The starting design is a 92-residue minibinder that lays a sheet of strands against its target, a thioesterase domain-containing protein from Ferrovibrio. All structures and binding outcomes here are computed predictions, not assay results.

Target: MTQRRTPSSPVPAGFITLPPVSKFFATLGRVYVRDEGGTAPPVYGLHVRPKHANRHGTGHGGFLATLADTFMAAFIRHQQPVVETMWTTQLTMDYRRPVPMGAWLECHLTDLQVEGDILTVQCELRVGALVTNRAGASFKIATRRDR

Starting design: EIEFPKIKKFSEYLSEEEVKEVKKILEEAIEEFLKENPDYKLDVGEKSKLKFKKSKNKEESVFVAKLKDYLGLRIRYKGNIFIFRARLKKKD

Predicted starting complex, target first:
């Protein structure tokens, strides 16, 4: 192989397409996951496309919050296989830097705590080494025994 | 004997021999957990679930977790991830 085609939007090595778990998830666009193995959390990624932007060409704040909420729930399902049903009880976003159009955006788990039927999660959105957002959420686990 | 729900769907991605191996891995992990937790037995019936997804990571491993009265397993096998969840019952 004398030449690799480097697409204008390359997906980094190790990422594969993540099948959408819901119709809402599918609206985020083509999402990818890199499985780190062992007990390590996965990494989620996608390209930021024109449909995700405000008219200034940066990622819409609501879209970034939607990504964070969606990916934090996915981290829980991966890290805690006993969890099946849950819902967000609190979502907090810290918008540190604009996300440029066309960027490869990654979501990284930074903390996951379990206390009873409450899970608290934190993550970072990154473009390369740059943290563009920090996010946190609390989720309540729905079990048959909650009354 | 443990009946794993929807395990037949894995024949689309695994050979019959590989499905048997995954079942063996699941059964051995559950048996080991129950030996370490003798007050419990597995309620595989209505509440158990088995899910499957792909991965590029070929590492093989077993992860076992308990939360309240539920048991969860994540098994890595030949680029596949199996997630099993079942309810535990306390013995009389």
């Amino acid at each position: 192989m004398t030449q690799r085609r480097t697409p204008s939007s390359p997906v980094p090595a190790g990422f594969i397409t993540l099948p959408p778990v819901s119709k809402f998830f599918a609206t985020l666009g083509r999402v990818y996951v890199r499985d780190e193995g062992g007990t390590a959390p996965p990494v989620y990624g996608l390209h930021v496309r024109p449909k995700h932007a405000n008219r200034h060409g940066t990622g819409h704040g609501g879209f970034l919050a939607t990504l964070a909420d969606t990916f934090m729930a996915a981290f829980i399902r991966h890290q805690q296989p006993v969890v099946e049903t849950m819902w967000t009880t609190q979502l907090t976003m810290d918008y540190r830097r604009p996300v440029p159009m066309g960027a490869w955006l990654e979501c990284h788990l930074t903390d996951l705590q379990v206390e009873g039927d409450i899970l608290t999660v934190q993550c970072e959105l990154r473009v390369g080494a740059l943290v563009t957002n920090r996010a946190g959420a609390s989720f309540k686990i729905a079990t048959r025994r909650d009354r | 004997e443990i009946e794993f729900p929807k395990i037949k769907k894995f024949s689309e991605y695994l050979s019959e021999e590989e499905v048997k191996e995954v079942k063996k891995i699941l059964e051995e992990a559950i048996e080991e957990f129950l030996k370490e937790n003798p007050d419990y037995k597995l309620d595989v019936g209505e509440k158990s679930k088995l899910k499957f997804k792909k991965s590029k990571n070929k590492e093989e491993s077993v992860f076992v977790a308990k939360l309240k009265d539920y048991l969860g397993l994540r098994i890595r096998y030949k680029g596949n991830i199996f997630i099993f969840r079942a309810r535990l019952k306390k013995k009389d």

Binder residues F63, A65, L67, Y70 and I83 cover a nonpolar patch formed by target P81, V82 and I141. Around it, binder K49 and R85 form salt bridges with target E84, while binder S55 and R76 hold target D35. Below, target residues are labelled as such, and all others are the binder's. Each step mutates the running best and is compared with it.

Step 1. K47 has no stable partner, and S55 hydrogen-bonds to target D35. What is K47W+S55F likely to do to binding?

Result: Likely diminish it greatly, and the binder finds no dependable placement. Phenylalanine cannot replace serine's hydrogen bond, though either mutation could be responsible.

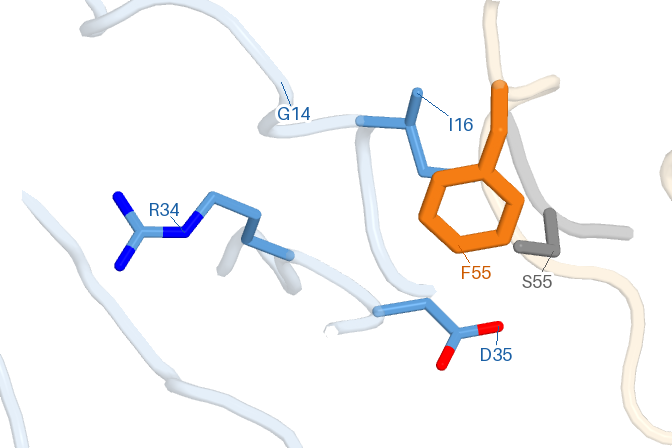
S55F overlaid on the earlier pose near target I16 and D35, with the old side chain gray, the new one orange and target residues blue. These views use one predicted model apiece and draw its polar contacts as dashes; the text goes by what most predictions agree on, which may be fewer bonds.

Step 2. K68 grazes target D117, and G72 grazes target P81 and V82. May I ask whether K68R+G72F is bad news for binding?

Result: Yes, very bad news in the prediction, with no reliable pose. K68R keeps its charge, so suspicion falls on the ring replacing glycine, without proof.

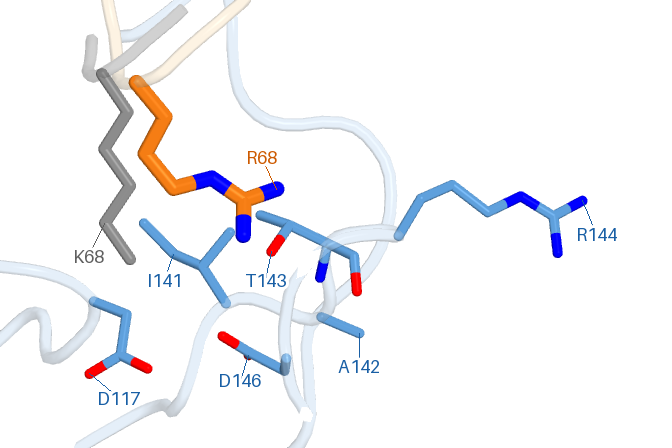
K68R overlaid on the earlier pose near target D117 and R144.

Step 3. K54, on a strand, only brushes target I16. True or false: K54E would cost the binder some binding?

Result: True, much predicted binding is lost and the pose becomes uncertain. Reversing the charge may matter, but so faint a contact does not explain the loss.

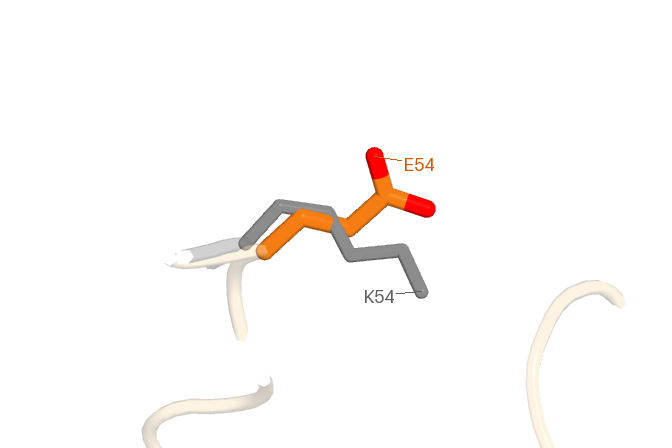
K54E overlaid on the earlier pose, with no target residue near enough to draw.

Step 4. K56 rests against target I16, and F63 against target P81. On a budget that covers only improvements, does K56S+F63L qualify?

Result: It doesn't; predicted binding goes down, and no firm placement emerges. Both side chains shrink, so either may give up useful nonpolar contact.

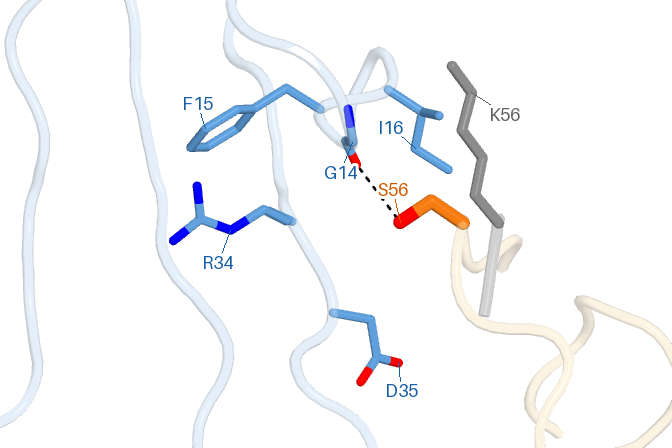
K56S near target G14, I16 and D35.

Step 5. E59 hydrogen-bonds to the backbone of target G38, and R87 lies near the like charge of target R145. How is E59Q+R87S likely to affect binding?

Result: Likely weaken it sharply, leaving the pose unresolved. Removing a repulsion sounds helpful, but glutamine may accept the backbone hydrogen bond less well, or R87 may contribute more than it appears to.

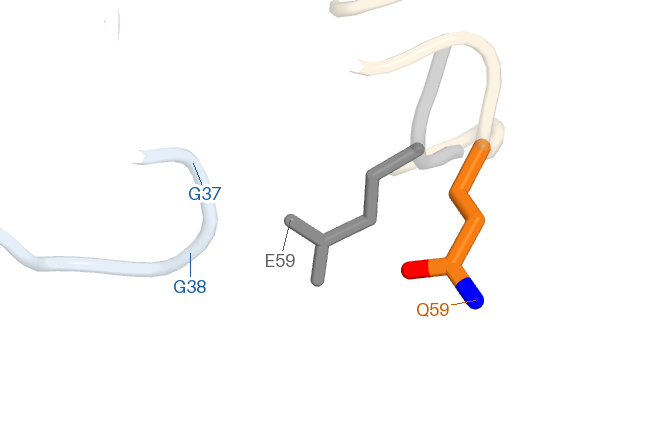
E59Q overlaid on the earlier pose near target G37 and G38.

Step 6. Y70 lies against target V82 and T143. Would you say Y70M is bad news for binding?

Result: No, it is predicted to be good news, and Y70M joins the running best. M70 only skims target V82, E59 gains contact with target G37, and K49 stops nestling against target E84. These contacts do not readily explain the gain, though a flexible chain may fit here more easily than a ring.

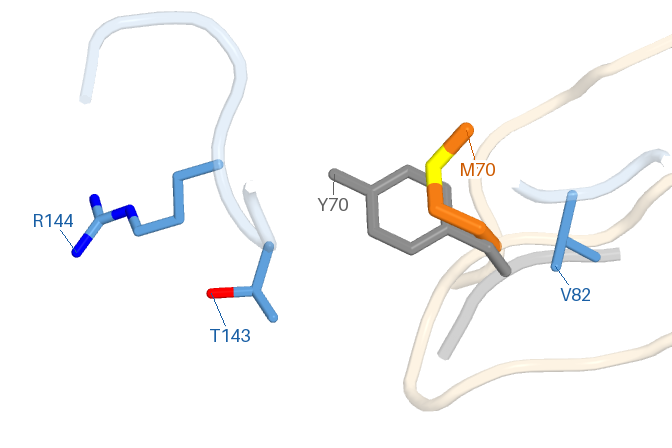
Y70M near target V82, T143 and R144.

Step 7. M70 skims target V82, while R85 now touches target P81, V82 and E84 and hydrogen-bonds to the proline's backbone. True or false: M70R+R85Y would cost binding?

Result: False; predicted binding rises, and both mutations are kept. R70 lies along target V82 and I141 and hydrogen-bonds to the backbone of target A142, while Y85 covers target V82 and E84. K68 gains a salt bridge with target D117 and K49 settles back against target E84, although A65 leaves target P81 and K51 nears the like charge of target R77. Arginine's greasy stem and polar tip plausibly suit the edge of the patch, but neither mutation can be credited alone.

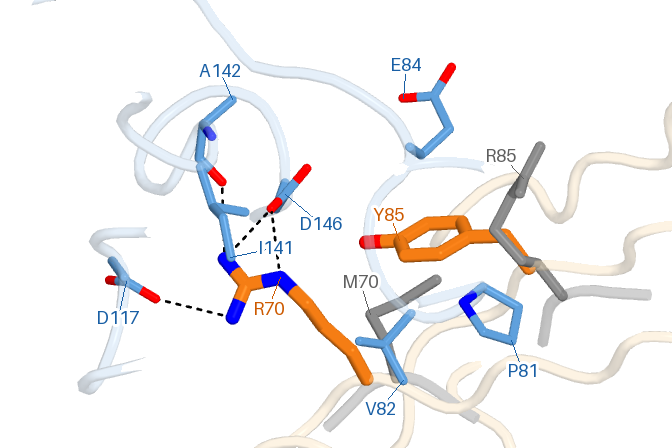
R85Y and M70R near target V82, E84, I141 and A142.

Step 8. R70 touches target V82, I141 and A142, and I83 sits on target P81. If only gains are worth funding, does R70L+I83L qualify?

Result: It doesn't; predicted binding falls steeply and the binder shifts. L70 meets target V82 and T143 but lacks the backbone hydrogen bond, and L83 has no lasting contact. K49 loses its salt bridge with target E84, and new contacts from F63 and R74 evidently do not compensate.

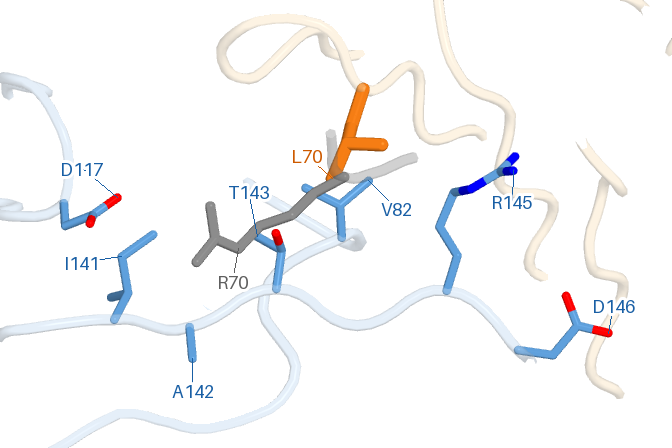
R70L near target V82, I141, A142 and T143.

Step 9. L73 brushes target P81, while R76 forms a salt bridge with target D35 and contacts target G37 and G38. What is L73V+R76M likely to do?

Result: Likely reduce binding a great deal, with no trustworthy pose. Methionine's inability to form that salt bridge is a plausible cause, though L73V may contribute.

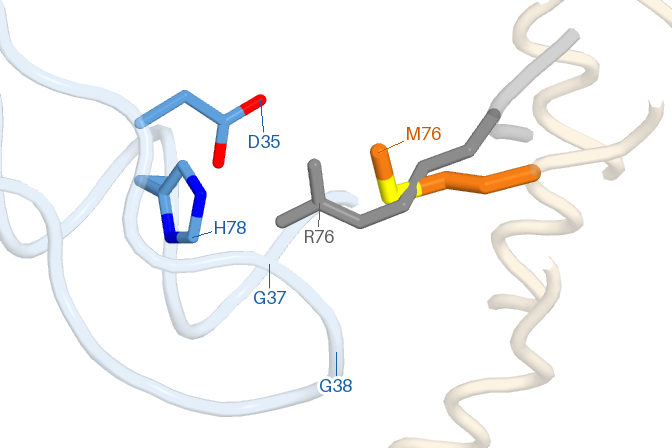
R76M near target D35, G37 and G38.

Step 10. K53, on a strand, lightly touches target H78. If you don't mind my asking, is K53V bad news for binding?

Result: Yes, predicted binding drops heavily. V53 makes no persistent contact. Lysine's reach or charge may matter more than its light touch suggests.

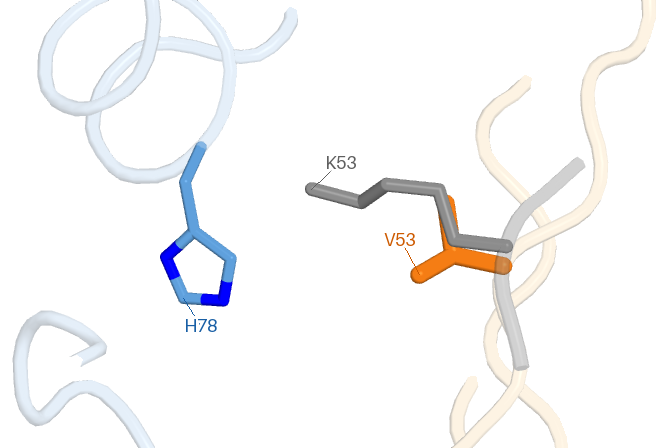
K53V near target H78.

Step 11. I7, in a loop, has no regular target contact, and I83 sits on target P81. True or false: I7F+I83Y would cost binding?

Result: False; the design gains predicted binding and becomes the running best. Y83 leans on target H78 and hydrogen-bonds to it, while F7 stays out of contact. A ring with a hydroxyl suits a histidine neighbor, making I83Y the likelier cause, though an indirect effect of I7F remains possible.

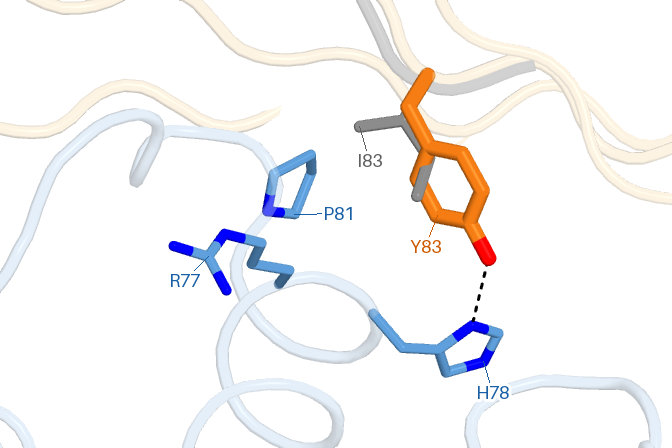
I83Y near target R77, H78 and P81.

Step 12. K53 now grazes target L18. With money only for better binders, does K53L qualify?

Result: It doesn't; predicted binding declines. This happens even though L53 reaches target V33 and I81 gains contact with target D35. Together with K53V, it suggests that a nonpolar residue cannot stand in for this lysine.

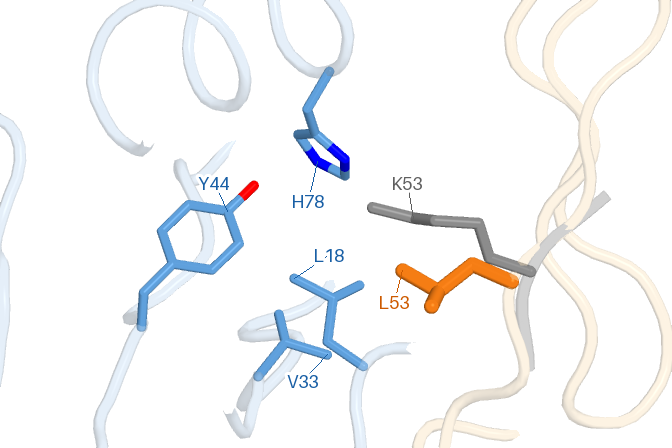
K53L near target L18, V33 and H78.

Step 13. G72, on a strand, sits just within reach of target P81 and V82. What is G72K likely to do to binding?

Result: Likely diminish it severely, and no convincing pose remains. This single mutation echoes the pair containing G72F, suggesting there is no room here for a large side chain.

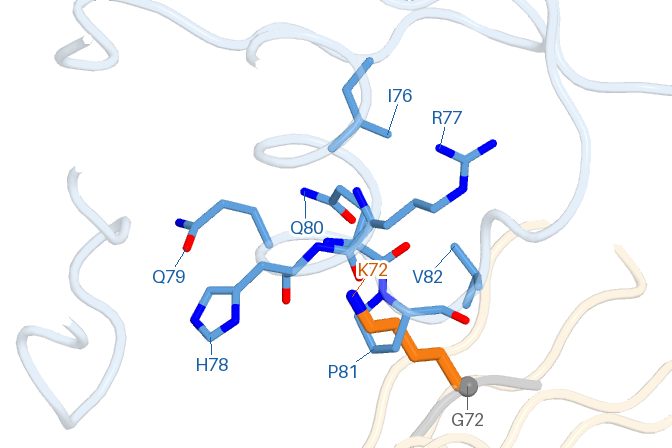
G72K overlaid on the earlier pose near target H78, P81 and V82.

Step 14. K49 forms a salt bridge with target E84, and R76 forms one with target D35. Might K49P+R76N be bad news for binding?

Result: Yes, the predicted loss is large and the placement is unreliable. Both positive charges disappear, and proline may also disrupt its strand, so the blame cannot be divided.

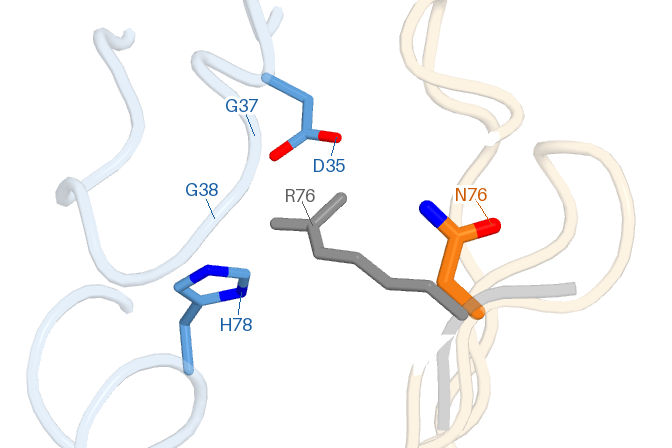
R76N overlaid on the earlier pose near target D35 and G37.

Step 15. R87 lies against target R144 despite their like charges, and the backbone of L88 hydrogen-bonds to that same residue. True or false: R87E+L88E would cost binding?

Result: True, predicted binding suffers badly, with no settled pose. Acids facing an arginine look attractive, but two adjacent ones may unsettle the strand that supplies the backbone bond.

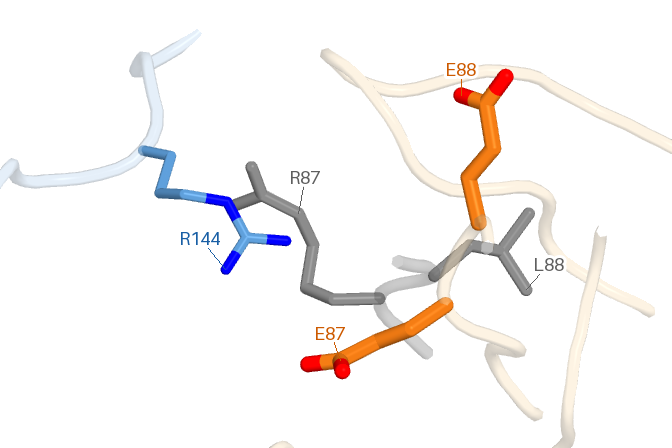
R87E and L88E overlaid on the earlier pose near target R144.

Step 16. K56 rests against target G14 and I16, and L67 against target V82 and V114. Does K56G+L67W earn a place in a budget reserved for improvements?

Result: It doesn't; predicted binding plunges and the pose is in doubt. Glycine removes a contacting side chain, and tryptophan may overfill the space between the valines.

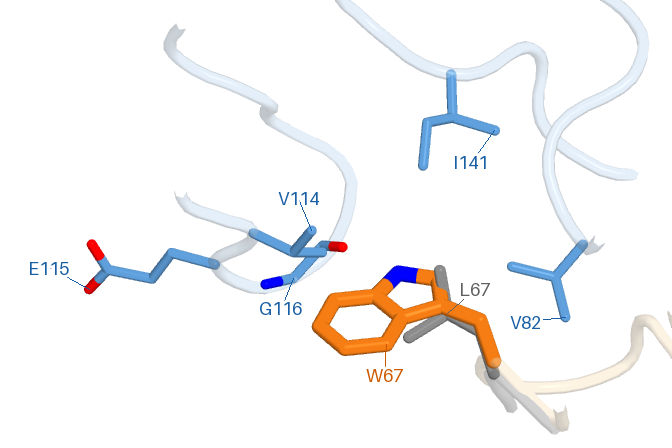
L67W overlaid on the earlier pose near target V82, V114 and I141.

Step 17. E59 touches target G37 and hydrogen-bonds to the backbone of target G38, while R74 bonds to the backbone of target H78. What is E59L+R74L likely to do to binding?

Result: Likely lower it greatly, with no credible placement. Leucine's side chain can make neither hydrogen bond, so either mutation could account for the loss.

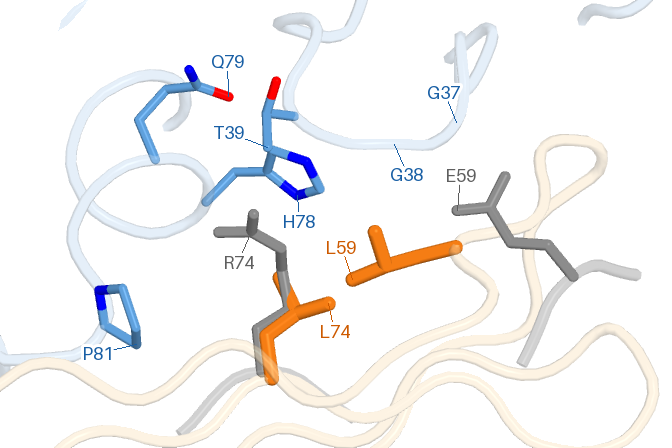
R74L and E59L overlaid on the earlier pose near target G37, G38 and H78.

The overall best is the design from step 11, which differs from the start by I7F+Y70R+I83Y+R85Y. It is predicted to bind far better than the start, with a confidently modelled interface.

Final design: EIEFPKFKKFSEYLSEEEVKEVKKILEEAIEEFLKENPDYKLDVGEKSKLKFKKSKNKEESVFVAKLKDRLGLRIRYKGNIFYFYARLKKKD

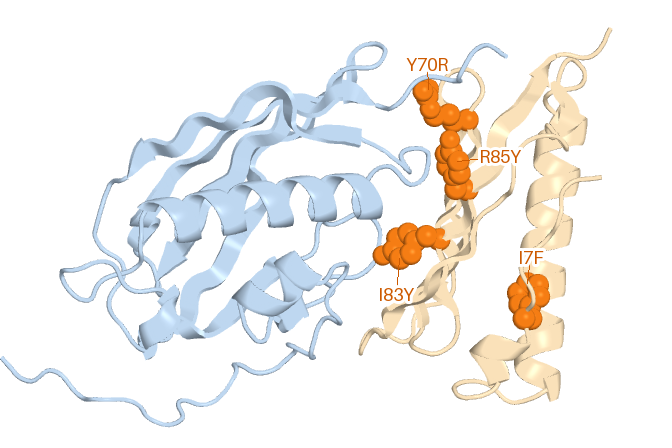
The whole final complex, with the target pale blue, the binder pale orange and side chains that differ from the start as orange spheres.

For this target, the predictions favor a snug nonpolar center: F63, L67 and Y85 covering target P81, V82 and V114, with glycine kept at 72. At its edges they favor side chains that combine surface contact with a hydrogen bond, namely R70 toward target V82 and A142, and Y83 toward target H78.

Around that center, the favored design sets positive residues against the target's acids: K49 and K51 at target E84, K68 and R70 at target D117, and R76 at target D35. Binder D43 and D69 pair with target R144, and S55, E59, R74 and the L88 backbone add hydrogen bonds.

The predictions disfavor bulk at 72, nonpolar residues at 53 and an acid at 54. With less certainty, since these mutations come in pairs, they also warn against stripping the polar anchors, shortening K56, enlarging L67 or placing acids at 87 and 88.